Scientist: The target is ferroxidase from Rhabditida: MLKIFPRISRFVVSRQLSQVKITELEFDKKSEEYLNKISEYLDTLPDIVSCDNEYDVNYSMGVITAKISDNVGTYVINKQTPNCQIWLSSPISGPKRYDYIQGDWIYNHDKMSLNQLLTIEFQKIFKTDKINFCSK

The starting nanobody, numbered sequentially along its chain, is: QVQLQESGGGLVQAGGSLRLSCAASGSVSSIFLMGWYRQAPGKEREFVAAITSYGTTSYRDSVKGRFTISRDNAKNTVYLQMNSLKPEDTAVYYCAANLKEGGAGMDYWGQGTQVTVSS

Computed backbone of the complex, before any changes:
């Protein structure tokens, strides 16, 4: 029977969340949880608003691709494990890189969350108040 | 073409309240979103709260439950009610607007209004 050692406390990760880099293990967990949630919500949008026939969402291998339409373009949201970041390519606002800070994915330059940016952009694209990434 | 004028800043003790106002003039029908950013000495400008033309609100986590953004469409004015103020809320607060044809970035900025929270 293998002897089970007591788990070492994760005090480094939890002592100053706003000032300490997330571990790679914690990053993988938090980013996968986030990308799953976003992908699921994007899949529901045709039930909420009128979508172009070409609307298409795929999530595979840590990468979300969401084609909105030929005119708007495609969102790409992917995890970047070496940087412990989520990377966005928005057809409207271009590339942004997000850090996990106090429970949210934050763009460091303006402190806006990825959920907030997606909410703003999708409401503008679909001309609706029915899309809100912050409530999911 | 859009002009933003902030007002309502000042000095307040910790635990107190302030209400900021931002009046928009000019091509106000082109505005999709209005919001508040703040900048403390030695720090980058950071998002505080925003409201879309549809009334959807967004807040940075550290102000949720304490700050409330609202708008008066007849006056083209956005308000930030700031309650339970803390010393770390001390900053210059800027009103900003994003246009319907703009991207995610803010197209217009106000001059800023100082908020100082003393302990």
């Amino acid at each position: 029977m293998l002897k089970i050692f007591p788990r070492i406390s994760r005090f480094v990760v939890s002592r100053q969340l706003s000032q300490v880099k997330i571990t790679e293990l914690e990053f993988d967990k938090k980013s996968e949880e986030y990308l799953n949630k976003i992908s699921e919500y994007l899949d529901t949008l045709p039930d909420i608003v009128s979508c172009d026939n070409e609307y298409d969402v795929n999530y595979s291998m840590g990468v979300i691709t969401a084609k909105i339409s030929d005119n708007v373009g495609t969102y790409v949201i992917n995890k970047q494990t070496p940087n412990c970041q989520i990377w966005l390519s928005s057809p409207i606002s271009g590339p942004k890189r997000y850090d996990y800070i106090q429970g949210d994915w934050i763009y460091n330059h303006d402190k806006m969350s990825l959920n907030q940016l997606l909410t703003i952009e999708f409401q503008k694209i679909f001309k609706t108040d029915k899309i809100n990434f912050c409530s999911k | 073409q859009v002009q933003l004028q902030e007002s309502g800043g000042g000095l307040v003790q910790a635990g107190g309240s302030l209400r900021l106002s931002c009046a928009a003039s000019g091509s106000v029908s082109s505005i999709f979103l209005m919001g508040w950013y703040r900048q403390a000495p030695g720090k980058e400008r950071e998002f505080v709260a925003a409201i879309t033309s549809y009334g959807t609100t967004s807040y940075r986590d550290s102000v949720k439950g304490r700050f409330t953004i609202s708008r008066d469409n007849a006056k083209n004015t956005v308000y930030l009610q700031m309650n339970s103020l803390k010393p770390e809320d001390t900053a210059v607060y800027y009103c900003a607007a994003n246009l319907k044809e703009g991207g995610a970035g803010m197209d217009y900025w106000g001059q800023g209004t100082q908020v100082t929270v003393s302990s």

Colleague: Every structure and outcome here is predicted by computation rather than measured.

Scientist: In the first round, how does the binder swap G102S affect the favourability of binding?

Colleague: It is predicted to go up, so Ser102 enters the baseline, our best design so far. Both residues at this CDR3 position hydrogen-bond to target Lys124 through the backbone, so the contacts don't explain the gain. Serine may restrain a loop that glycine leaves flexible.

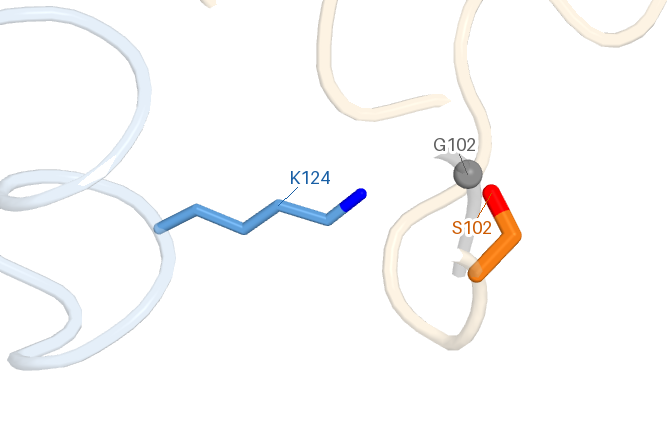
G102S beside target Lys124, with the old side chain gray, the new one orange and target residues blue. Throughout, dashed lines are the polar contacts of just the one model drawn; the text goes by what most predictions agree on, which may be fewer bonds.

Scientist: Would S102E tighten or loosen the grip?

Colleague: Likely neither, by prediction, so Ser102 stays. Glutamate keeps the backbone bond to target Lys124, and its negative charge brings no evident benefit.

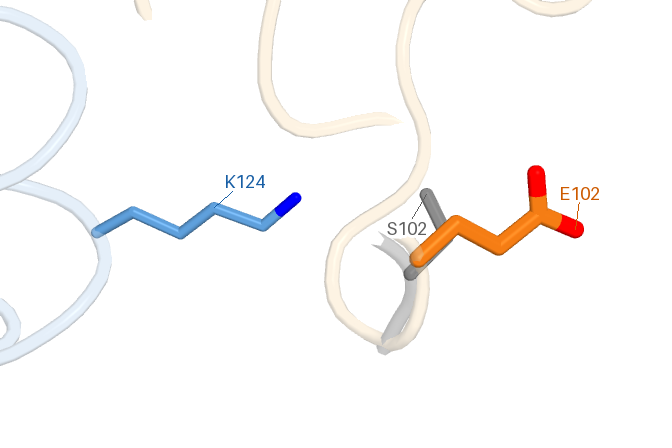
S102E beside target Lys124.

Scientist: Does L99I weaken or strengthen binding?

Colleague: It greatly weakens predicted binding. In CDR3, Leu99 makes a backbone hydrogen bond to target Lys124, whereas the variant has no reliable placement. Isoleucine branches closer to the backbone, which might distort the loop.

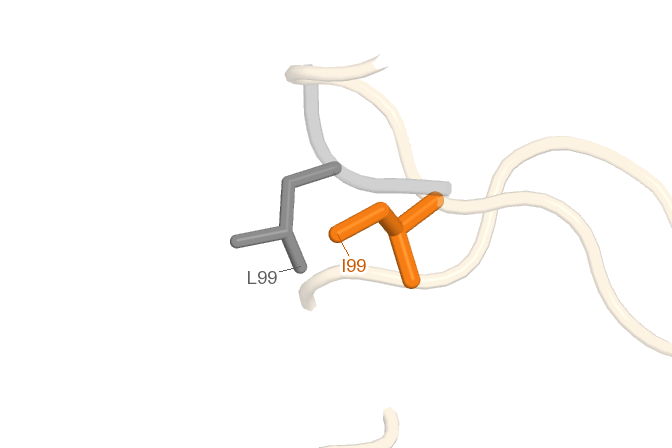
L99I, with no target residue close enough to draw.

Scientist: How should F32Y rank against the baseline?

Colleague: Far below it in predicted binding. Phe32 in CDR1 rests against target Gln123 and Lys124, and with tyrosine the complex becomes uncertain. Perhaps the added hydroxyl finds neither room nor a partner.

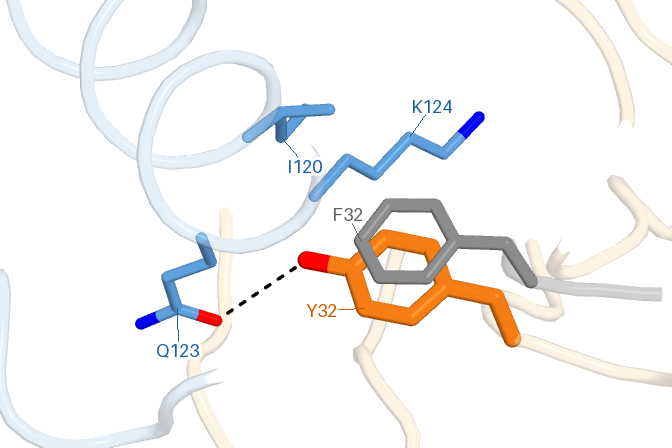
F32Y with target Ile120, Gln123 and Lys124.

Scientist: What does F32T do to the favourability of binding?

Colleague: It drops sharply in the prediction, with no dependable arrangement of the two proteins. Threonine probably cannot replace the ring's broad contact with target Gln123 and Lys124. Phe32 stays.

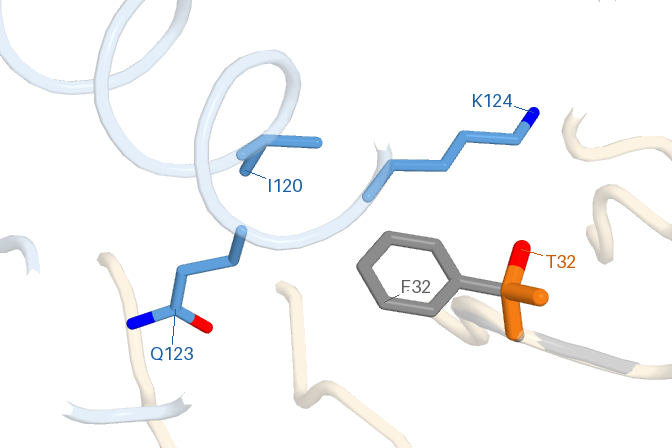
F32T laid onto the earlier design's pose, with target Ile120, Gln123 and Lys124.

Scientist: Would S102R tighten or loosen the hold?

Colleague: It is expected to loosen it greatly. Ser102 bonds to target Lys124 through its backbone, while the arginine variant cannot be placed with confidence. Since glutamate is tolerated, repulsion between two positive side chains is a plausible cause.

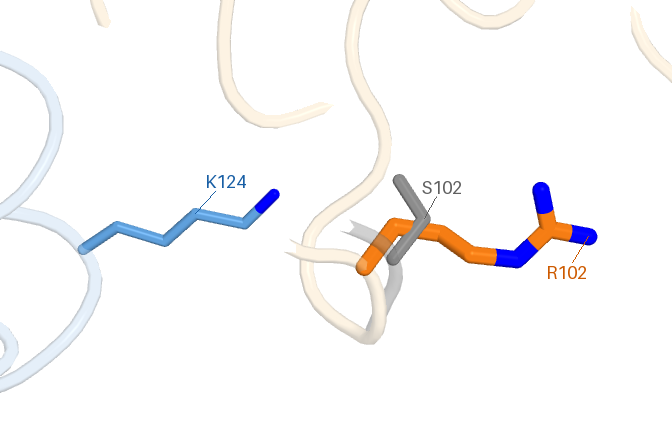
S102R laid onto the earlier design's pose, with target Lys124.

Scientist: Does S102Y strengthen or weaken binding?

Colleague: Neither; predicted binding is steady. Tyrosine trades the backbone bond to target Lys124 for packing against target Val72, Ile92 and Ile125, and binder Phe32 gains contact with target Ile120. However, binder Gly103 loses its backbone bond to target Lys124, and binder Ala104 leaves target Ile92. These changes seem to cancel, and Ser102 remains.

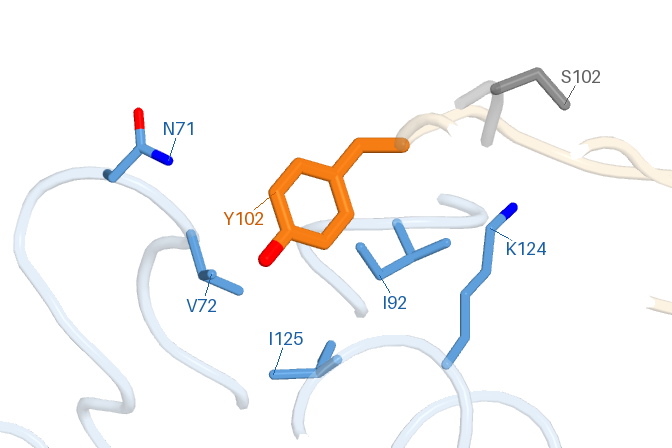
S102Y with target Val72, Ile92, Lys124 and Ile125.

Scientist: Where does L33F rank?

Colleague: Far below the baseline in modelled binding. Leu33 in CDR1 lies against Ile120 on a target helix, and the variant yields no trustworthy complex. Phenylalanine is also hydrophobic, but its rigid ring may be too bulky here.

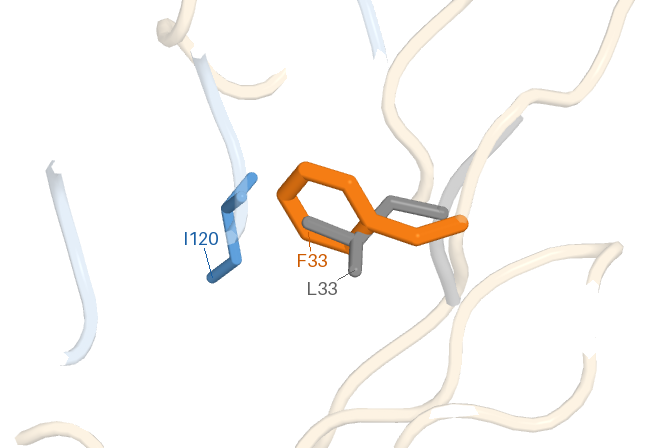
L33F laid onto the earlier design's pose, with target Ile120.

Scientist: How does K100W affect the favourability of binding?

Colleague: It rises in the prediction, and Trp100 joins the baseline. Lys100 in CDR3 only grazes target Lys124. Tryptophan packs against target Lys124 and Lys127, while binder Phe32 picks up target Ile120. An aromatic face suits lysine's hydrocarbon stem, and removing a positive charge nearby may also help.

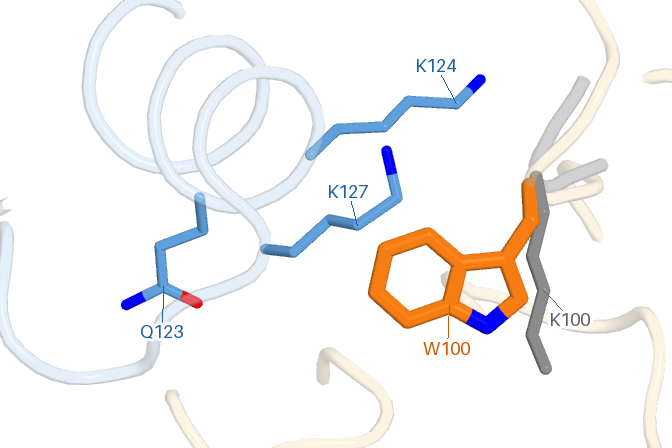
K100W with target Gln123, Lys124 and Lys127.

Scientist: Would T52Y tighten or loosen the grip?

Colleague: Loosen it severely, by prediction. Thr52 in CDR2 hydrogen-bonds to target Gln123, whereas the variant's position is unresolved. Tyrosine carries its hydroxyl much farther out, so it probably misses that bond and crowds the helix.

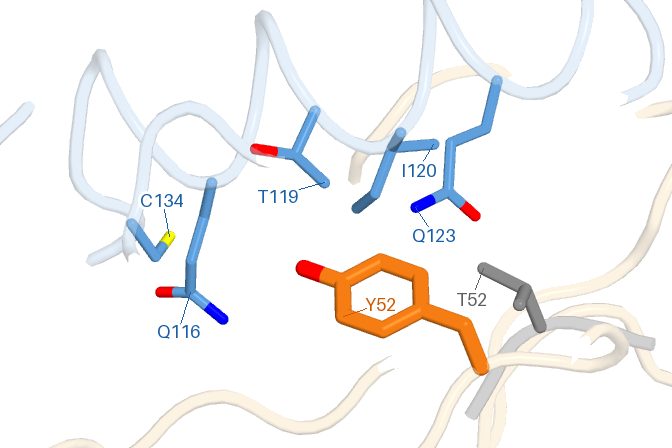
T52Y with target Thr119, Ile120 and Gln123.

Scientist: Does T56Y weaken or strengthen binding?

Colleague: It weakens computed binding. Thr56 in CDR2 both touches and hydrogen-bonds to target Gln123. Tyrosine spreads across target Thr119, Ile120 and Gln123 but gives up the bond, and the wider packing apparently fails to compensate.

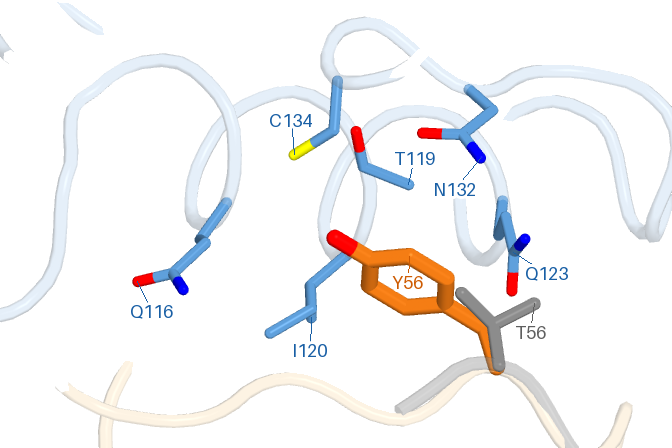
T56Y with target Thr119, Ile120 and Gln123.

Scientist: How should S58L rank against the baseline?

Colleague: Above it in predicted binding, so Leu58 is carried forward. Serine at this CDR2 position contacts only target Gln116. Leucine keeps that contact and reaches target Thr119 and Ile120, probably burying more of the helix's nonpolar surface.

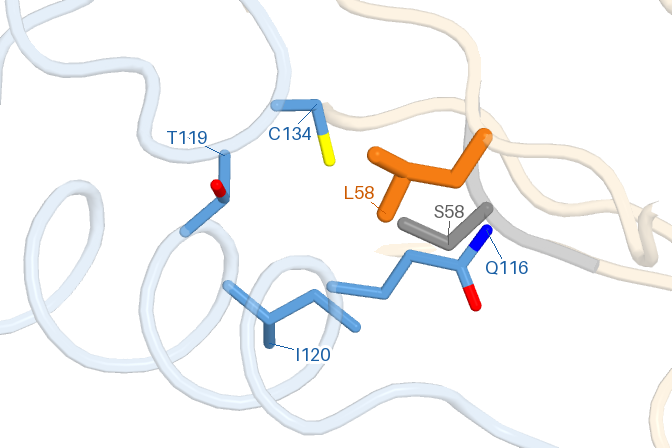
S58L with target Gln116, Thr119 and Ile120.

Scientist: What happens to the favourability of binding with T56L?

Colleague: It is predicted to go down. Leucine cannot make threonine's hydrogen bond and merely brushes target Thr119, Gln123 and Asn132. Binder Thr52 also loses its bond to target Gln123, and binder Leu58 leaves target Gln116. A new contact between binder Ala104 and target Glu121 seems insufficient to offset this.

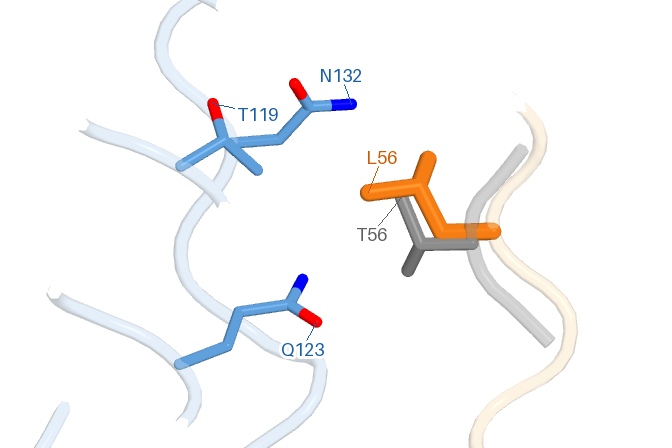
T56L with target Thr119, Gln123 and Asn132.

Scientist: Would N98G tighten or loosen the hold?

Colleague: Probably neither, as modelled, so Asn98 stays. Glycine drops this CDR3 residue's hydrogen bond to target Lys124 and makes no lasting contact, while binder framework Glu44 gains contact with target His109. The lost bond may be dispensable because the CDR3 backbone also holds that lysine.

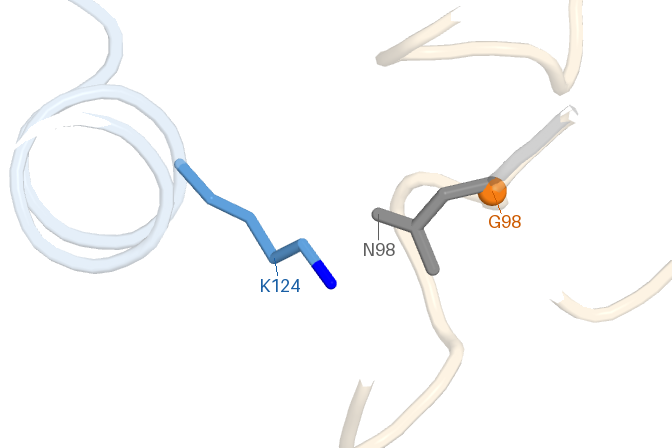
N98G beside target Lys124.

Scientist: Does T56N strengthen or weaken binding?

Colleague: It is predicted to weaken it, so Thr56 remains. Asparagine still hydrogen-bonds to target Gln123 but no longer packs against it. Binder Thr52 loses its bond to that glutamine, binder Leu58 loses target Gln116, and binder Ala104 shifts from target Ser93 to Glu121. Threonine's shape appears to matter alongside its polarity.

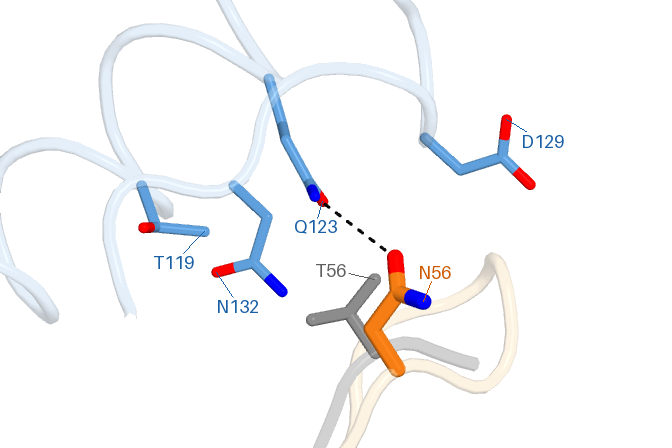
T56N with target Thr119, Gln123, Asp129 and Asn132.

Scientist: Where does Y59E rank?

Colleague: Level with the baseline in predicted binding, so Tyr59 stays. Either residue at this CDR2 position bonds to target Gln116 through its backbone, which may explain why the side chain matters little.

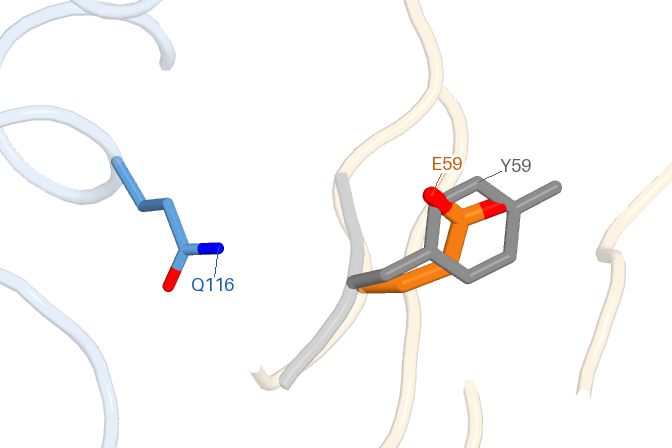
Y59E beside target Gln116.

Scientist: Which design is best overall?

Colleague: The one carrying G102S, K100W and S58L, which ranks far above the start in predicted binding and has a confidently modelled interface: QVQLQESGGGLVQAGGSLRLSCAASGSVSSIFLMGWYRQAPGKEREFVAAITSYGTTLYRDSVKGRFTISRDNAKNTVYLQMNSLKPEDTAVYYCAANLWESGAGMDYWGQGTQVTVSS

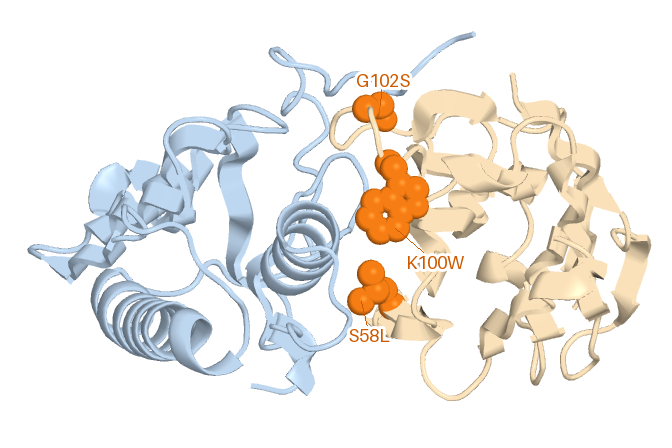
The whole final complex, with the target pale blue, the binder pale orange and side chains that differ from the start as orange spheres.

Scientist: What does this target want from a binder?

Colleague: The predictions favour a close fit along the target helix from Gln116 to Lys124. Binder Phe32, Leu33 and Leu58 supply hydrophobic packing around target Ile120, and the small, polar Thr52 and Thr56 of the binder hydrogen-bond to target Gln123. Target Lys124 takes aromatic packing from binder Trp100 and backbone bonds from binder Leu99, Ser102 and Gly103. Binder Phe47 and Tyr54 engage the flanking target loops, though no round tests them.

Within the binder, the predictions tolerate glycine at 98, glutamate at 59, and glutamate or tyrosine at 102. They argue against arginine at 102, isoleucine at 99, larger rings at 33 or 52, tyrosine or threonine at 32, and trading Thr56 for a side chain that offers only packing or only a hydrogen bond.